The target is a cupin type-2 domain-containing protein from the Terrabacteria group.

Target sequence: MDFLRNLPTQQPQQLTQLIQIQPGRVVSMAMSRQEHCQMTLLAFGDGESISEECYFGDTLYYILEGALDVSAGEDSYCLQTGDCLAVPAHTPHAVVAPDGCKLLQITLS

Starting binder sequence: GYYIFYTNFLGKTVLVIVAKPELTEEELEILLEAIAELEEIFITYGVVGLYFKAKGKTYILQYDGEVIFVLIK

Predicted structure:
Amino acid sequence: MDFLRNLPTQQPQQLTQLIQIQPGRVVSMAMSRQEHCQMTLLAFGDGESISEECYFGDTLYYILEGALDVSAGEDSYCLQTGDCLAVPAHTPHAVVAPDGCKLLQITLS
Amino acid sequence: GYYIFYTNFLGKTVLVIVAKPELTEEELEILLEAIAELEEIFITYGVVGLYFKAKGKTYILQYDGEVIFVLIK
């Protein structure tokens, strides 16, 4: 069983080239779907958002391209390319990509 | 409850499971178009998830290789 999906092994890749922004959409590609680890590549069209979500695992957002605004309760964060943010399990949060975004999301539980 | 139906997807019959008991005609029309869109972007880019807003509702589709799961909220 392969734990990594959609990645050629032993071949360097640019993650931003593996997924393309689709206007008016958020699209995703599974990089791993395991009991305790989910890795997802996401591409946000301009102004797209994901409404408040809450995960049972700790979640890392790593911005590959563009920017992402994250809100969690009264807190807010502006993430730029190369930034990451760790969101603890059971923390409701929402995300918006005002000018588009590509990111890697990793949830560990 | 779930609304469940079959559709053609990637050249085969695939089960669609919607996490609500009934769909309006408008919701079904939007969903069928979204399934066709997901098929196209899966073929081109390997994308398995599609998230969008239409008519005041959020549609979330995910294909797991056997089934299309749908949430409308």

All structures and binding effects here are predictions from modelled interfaces, not measurements.

The first mutant combines Y45F, F52V and K73R and is predicted to bind about as well as the start, which remains the current lead. On binder helix 1, F45 keeps the target's Q22 but loses Q20. V52 on strand 3 leaves target R25, while R73 on strand 5 preserves the salt bridge to target E53. The binder also shifts: its Y51 and Q62 gain contacts as I41 and V48 lose some, so gains and losses may cancel.

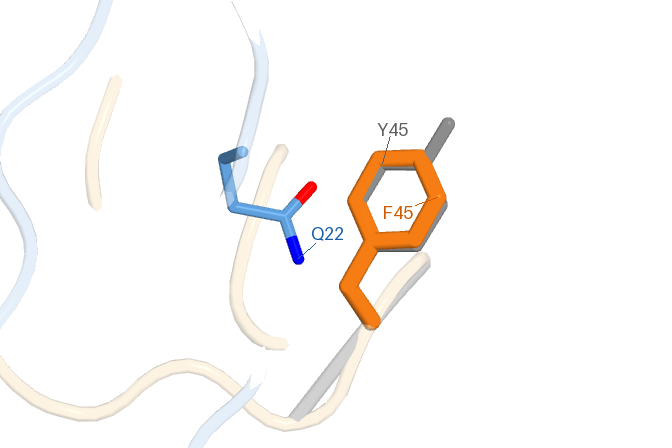
Y45F beside target Q22, with the old binder laid onto the new pose, the old side chain gray, the new one orange and target residues blue. Here and below, any dashes link polar atoms that lie close in one sampled model; a bond that most other predictions lack is treated as absent in the text.

With V48D, F52Y and L71R, the binder is predicted to bind far more tightly. On strand 3, D48 keeps valine's backbone pairing with target S28 and its packing against M29, and adds a salt bridge to target R5 and hydrogen bonds to N6 and the A30 backbone. R71 pairs with target E53, where leucine had no lasting contact. Binder K53 gains a salt bridge to target E48, and K73 bonds to target S51, although positions 41, 50 and 52 lose packing. Better charge matching probably explains the gain, but no single change can take the credit. This mutant becomes the current lead.

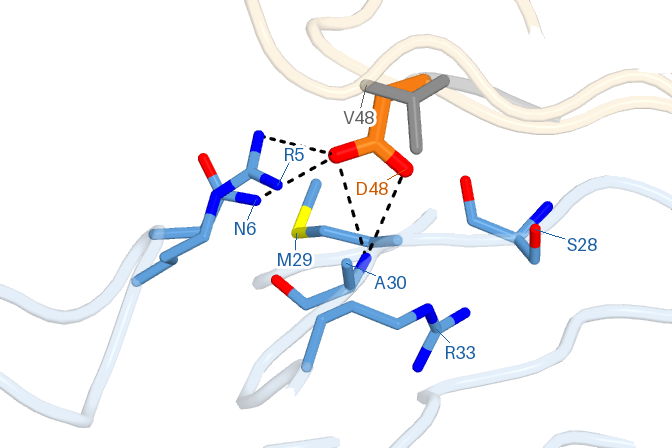
V48D among target R5, N6, S28, M29, A30 and R33.

The changes I41G, Y45R and K73Q are expected to hurt badly. The mutant cannot be placed reliably on the target, so only the old contacts offer clues. In the lead, I41 grazes target R25 and V27, Y45 rests on target Q22, and K73 engages target S51, E52 and E53. Glutamine cannot form lysine's salt bridge, and glycine may loosen the helix.

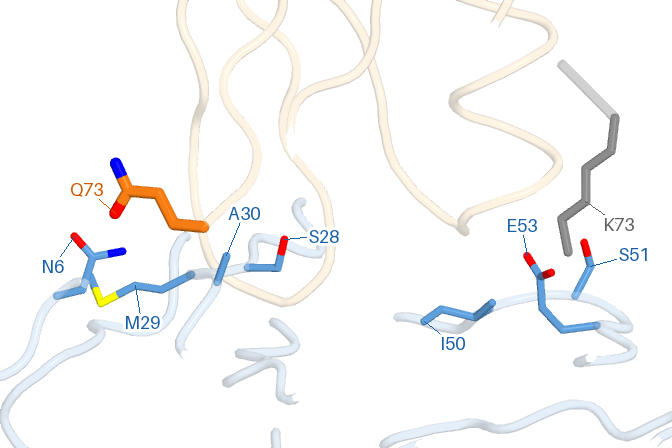
K73Q laid onto the lead's pose, with target residues including I50, S51 and E53.

A mutant carrying Y2F, K20Q and I41L underperforms in silico by a wide margin, and its binding geometry is uncertain. The lead's loop residues Y2 and K20 have no stable contact with the target, and I41 only brushes it. The contacts do not explain this result.

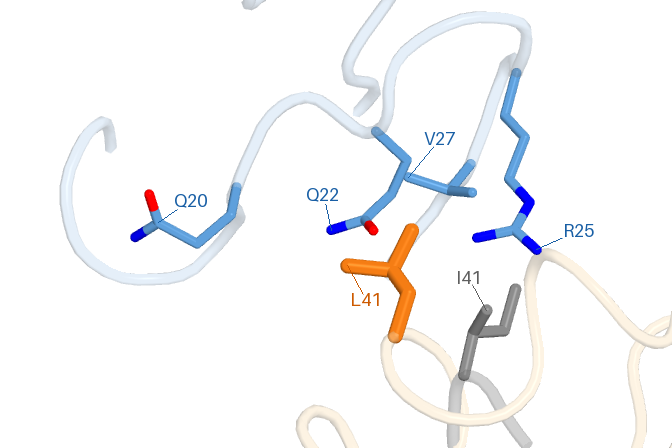
I41L superimposed on the lead's pose, near target Q20, Q22, R25 and V27.

Together, L50A, K53R and R71K are computed to be strongly unfavorable. The contacts hardly differ: A50 skims target V26 to S28 as leucine does, R53 keeps the bonds to target E48 and S49, and K71 still pairs with target E53. The only loss is binder K73's packing against that glutamate, which seems too little to explain the drop. Side-chain reach or leucine's bulk may matter in less visible ways.

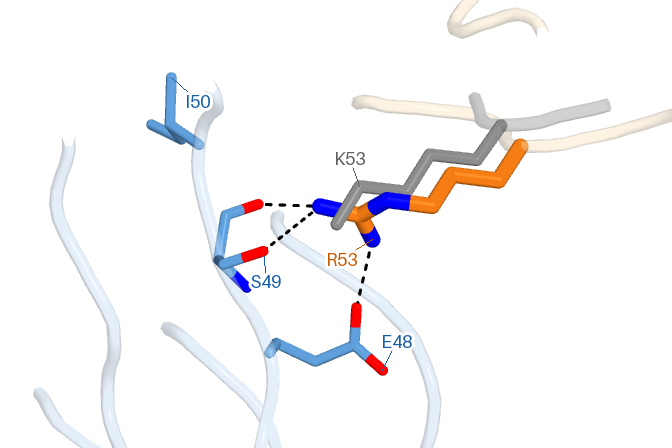
K53R next to target E48, S49 and I50.

The mutant with G49L, Y63T and K73H is expected to be a much weaker binder. No dependable arrangement emerges for it. In the lead, G49 pairs backbone to backbone with target S28, and Y63 on strand 4 lightly touches target R5. Leucine might crowd the paired strands, while histidine, shorter than lysine and mostly neutral, is probably a poor partner for target E53.

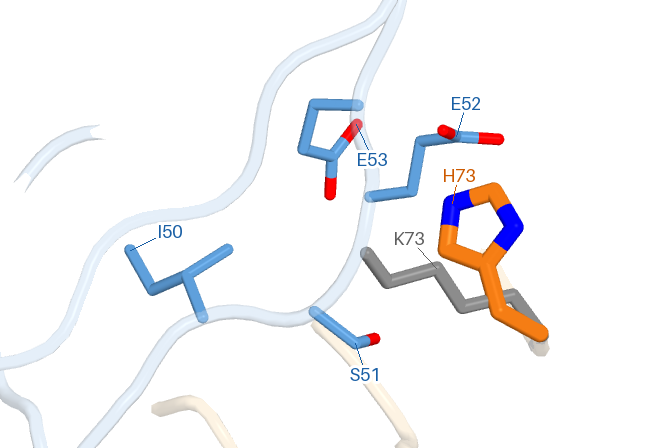
K73H placed on the lead's pose, alongside target I50, S51, E52 and E53.

On its own, G65Q is predicted to make binding far weaker, and it leaves the binder without a well-defined position. G65 lies in a loop and makes only glancing contact with target R5. Because glycine allows backbone angles that strain other residues, the likelier cause is a distorted binder loop.

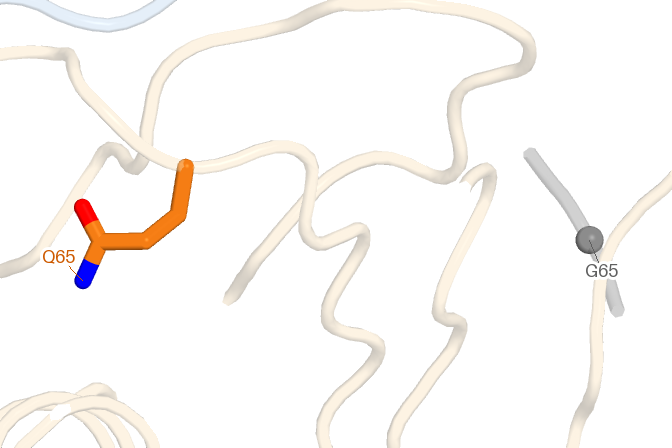
G65Q laid onto the lead's pose, with no target residue near enough to draw.

Combining T58S, Y63V and R71N is computed to be highly unfavorable, with no trustworthy model of the complex. In the lead, T58 and Y63 on strand 4 only just reach target S51 and R5, respectively, while R71 pairs with target E53. Asparagine lacks the charge for that bridge, and the smaller strand 4 side chains may support the binder's fold less well.

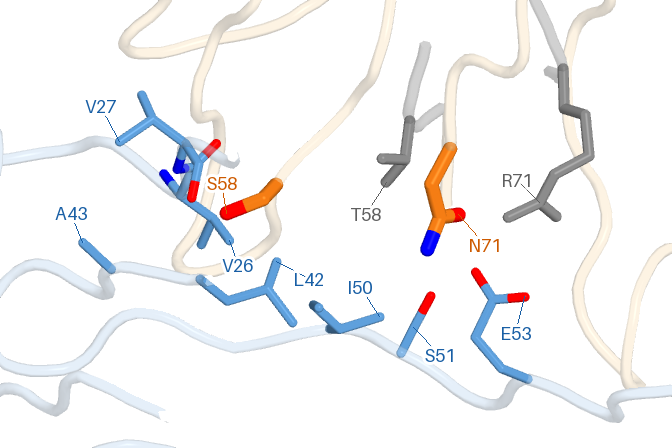
T58S and R71N overlaid on the lead's pose, with target residues including I50, S51 and E53.

The single change K53L is expected to hurt severely. In the lead, this strand 3 lysine forms a salt bridge with target E48 and hydrogen bonds with the side chain and backbone of target S49. A leucine side chain can do none of this, and the mutant finds no convincing placement. The result suggests that this polar patch is an important anchor.

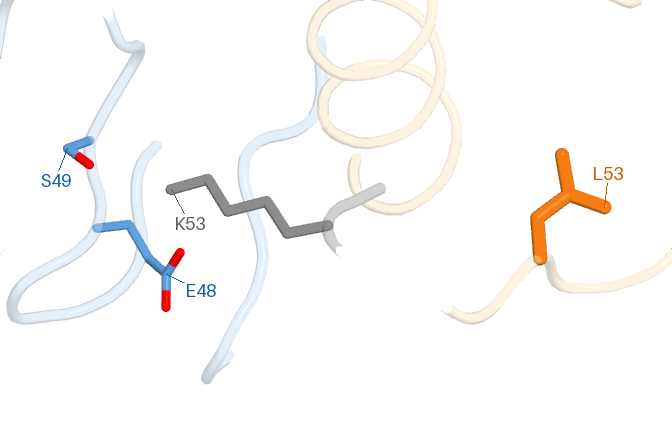
K53L set on the lead's pose, beside target E48 and S49.

With V47M, R71W and K73L, the binder greatly underperforms the current lead in silico. In the loop before strand 3, M47 keeps valine's packing against target I19 and V27 and adds Q20, while binder Y51 gains target L42. However, W71 loses target E53, and L73 merely rests against it, without lysine's salt bridge or hydrogen bonds. Extra packing apparently cannot replace the polar contacts of strand 5.

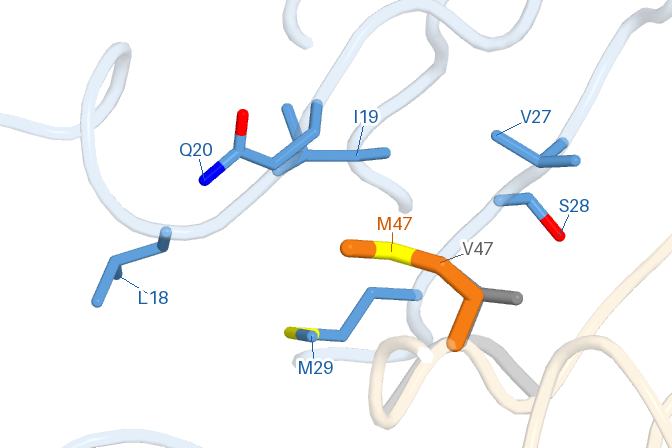
V47M among target L18, I19, Q20, V27, S28 and M29.

Made alone, I41L is predicted to bind more tightly, and this mutant becomes the current lead. Where isoleucine only grazes target R25 and V27, leucine settles against target Q22. Binder L50 and Y52 regain packing on target R25, although E37 and K73 lose some of theirs. Leucine branches farther from the backbone, which may suit both the helix and this surface. The earlier setback involving I41L therefore probably stems from Y2F, K20Q or the combination.

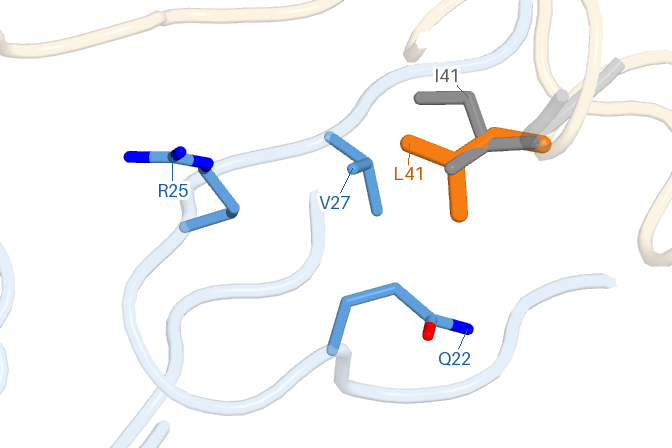
I41L with target Q22, R25 and V27.

Against this lead, D48P is computed to be unfavorable. Proline still lies against target M29 but loses aspartate's hydrogen bonds to the backbone of target S28 and A30. Packing is reshuffled elsewhere, with gains at binder L41, Y51 and F69 and losses at Y45, V47 and L50. Proline has neither a backbone NH nor a polar side chain, which likely makes it a poor fit where the strands pair.

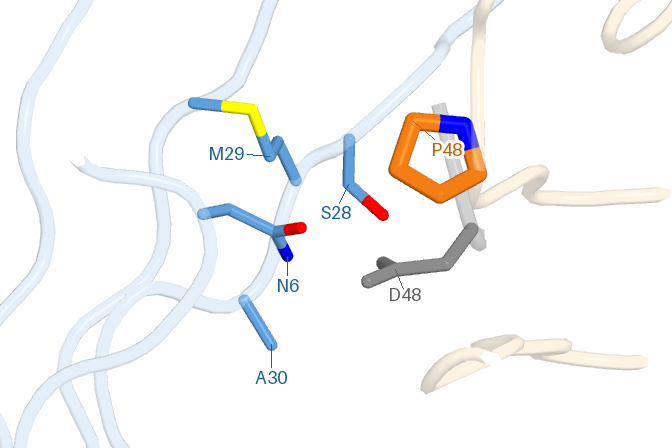
D48P near target N6, S28, M29 and A30.

The changes Y45V, V47L and I60H give what is expected to be a far weaker binder. V45 gives up tyrosine's packing on target Q20 and Q22, whereas L47 keeps target I19 and V27 and spreads to Q22 and M29. H60 on strand 4 loses a faint contact with target E53. Binder D48 gains a salt bridge to target R5, but Y52 leaves target R25 and K73 loses a bond to target S51. The missing aromatic ring may contribute, as may a polar residue at position 60.

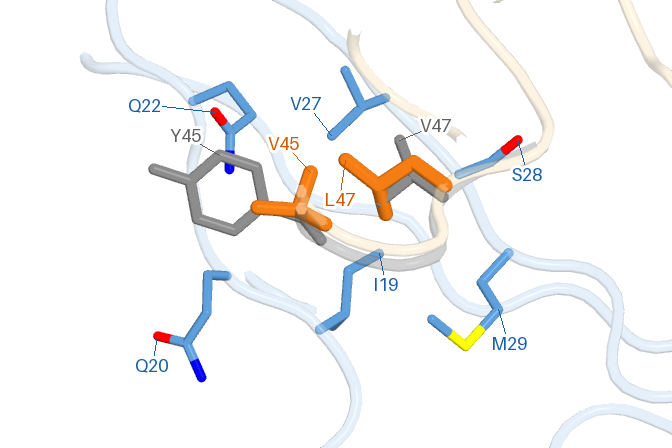
V47L and Y45V with target I19, Q20, Q22, V27, S28 and M29.

A mutant bearing K53Y, D64Q and K73S is predicted to bind much more weakly, and its position on the target is unresolved. In the lead, K53 and K73 form salt bridges with target E48 and E53, and the backbone of loop residue D64 bonds to target R5. Removing both positive charges is the most plausible cause, consistent with the K53L result.

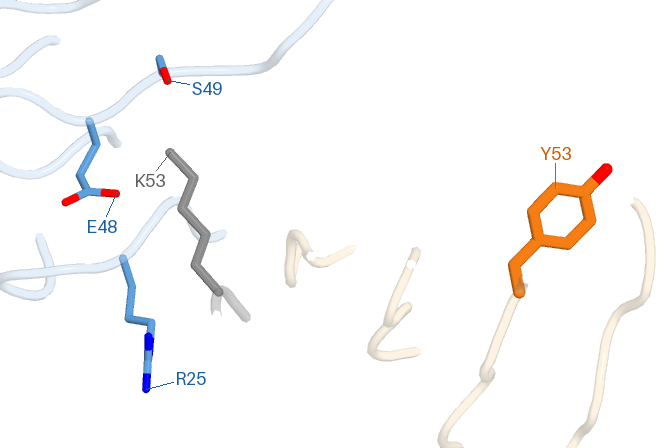
K53Y laid onto the lead's pose, near target R25, E48 and S49.

The combination of Y45Q, G49S and L50Q underperforms sharply in silico. Q45 still meets target Q20 and now hydrogen bonds to Q22, and binder S49 retains glycine's backbone pairing with target S28. Q50, however, loses leucine's packing on target R25. Farther away, binder K53 loses its hydrogen bonds to target S49, and D64 its bond to target R5. These indirect losses suggest that strand 3 sits less well, though the responsible change is unclear.

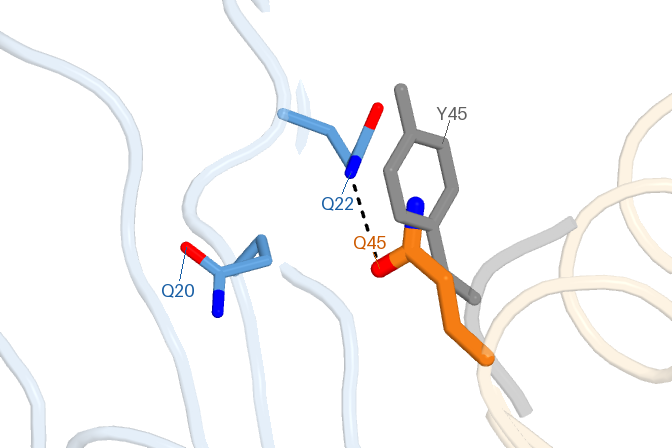
Y45Q beside target Q20 and Q22.

Introducing K12R, E33K and Q62E is computed to be roughly neutral, and the current lead stays. Binder positions 12 on strand 2 and 33 on helix 1 have no persistent target contact before or after. E62 only skims target R33, as glutamine does, so the opposite charges yield no salt bridge. The essentially unchanged interface fits the outcome.

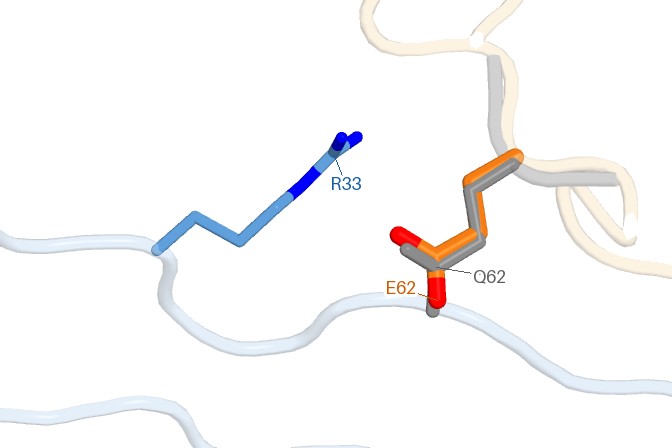
Q62E next to target R33.

Taken together, E37Q, K53L and K73L are expected to hurt greatly, and no reliable complex results. Each change removes a charge that the lead uses in a salt bridge: binder E37 with target R25, K53 with target E48, and K73 with target E53. Since K53L alone causes a large predicted loss, the cost of the other changes cannot be read from this mutant.

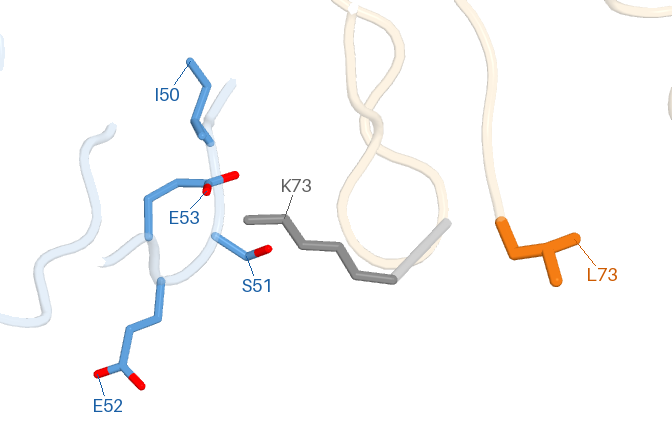
K73L superimposed on the lead's pose, with target I50, S51, E52 and E53.

The best design overall carries I41L, V48D, F52Y and L71R. Its interface is modelled with confidence, and it is predicted to bind far more tightly than the start.

Final binder sequence: GYYIFYTNFLGKTVLVIVAKPELTEEELEILLEAIAELEELFITYGVDGLYYKAKGKTYILQYDGEVIFVRIK

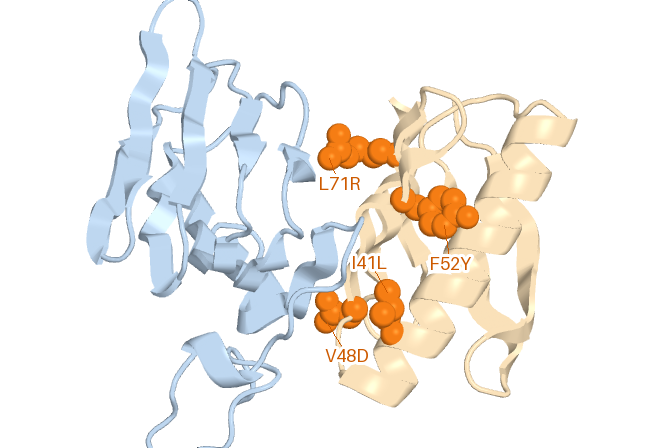
The whole final complex, with the target pale blue, the binder pale orange and side chains that differ from the start as orange spheres.

The predictions favor a binder whose strand 3 pairs with the target's V26 to S28 through the backbone of positions 48, 49 and 51. Aspartate suits position 48, where it bonds to target A30 and lies against M29; its bridge to target R5 appears in only some models. Glycine at 49 and leucine at 50 are the safer choices, though both are replaced only alongside other changes. Binder Y51, never varied, covers target V26 and I50. Nonpolar and aromatic side chains complete the packing: L41 and Y45 on target Q22, V47 on target I19 and V27, and L50 and Y52 on target R25.

Around this strand, the models favor complementary charges: binder K53 for target E48 and S49, R71 and K73 for the target's S51 to E53 loop, and E37 for target R25. Single changes support L41, D48, K53 and G65 over the alternatives tried alone, while the other preferences rest on contacts and combined mutants. The predictions argue against neutralizing the basic residues, placing proline at 48 or replacing the loop glycine at 65. Even conservative swaps and changes away from the interface deserve a check, since some mutants made of them are predicted to bind far more weakly.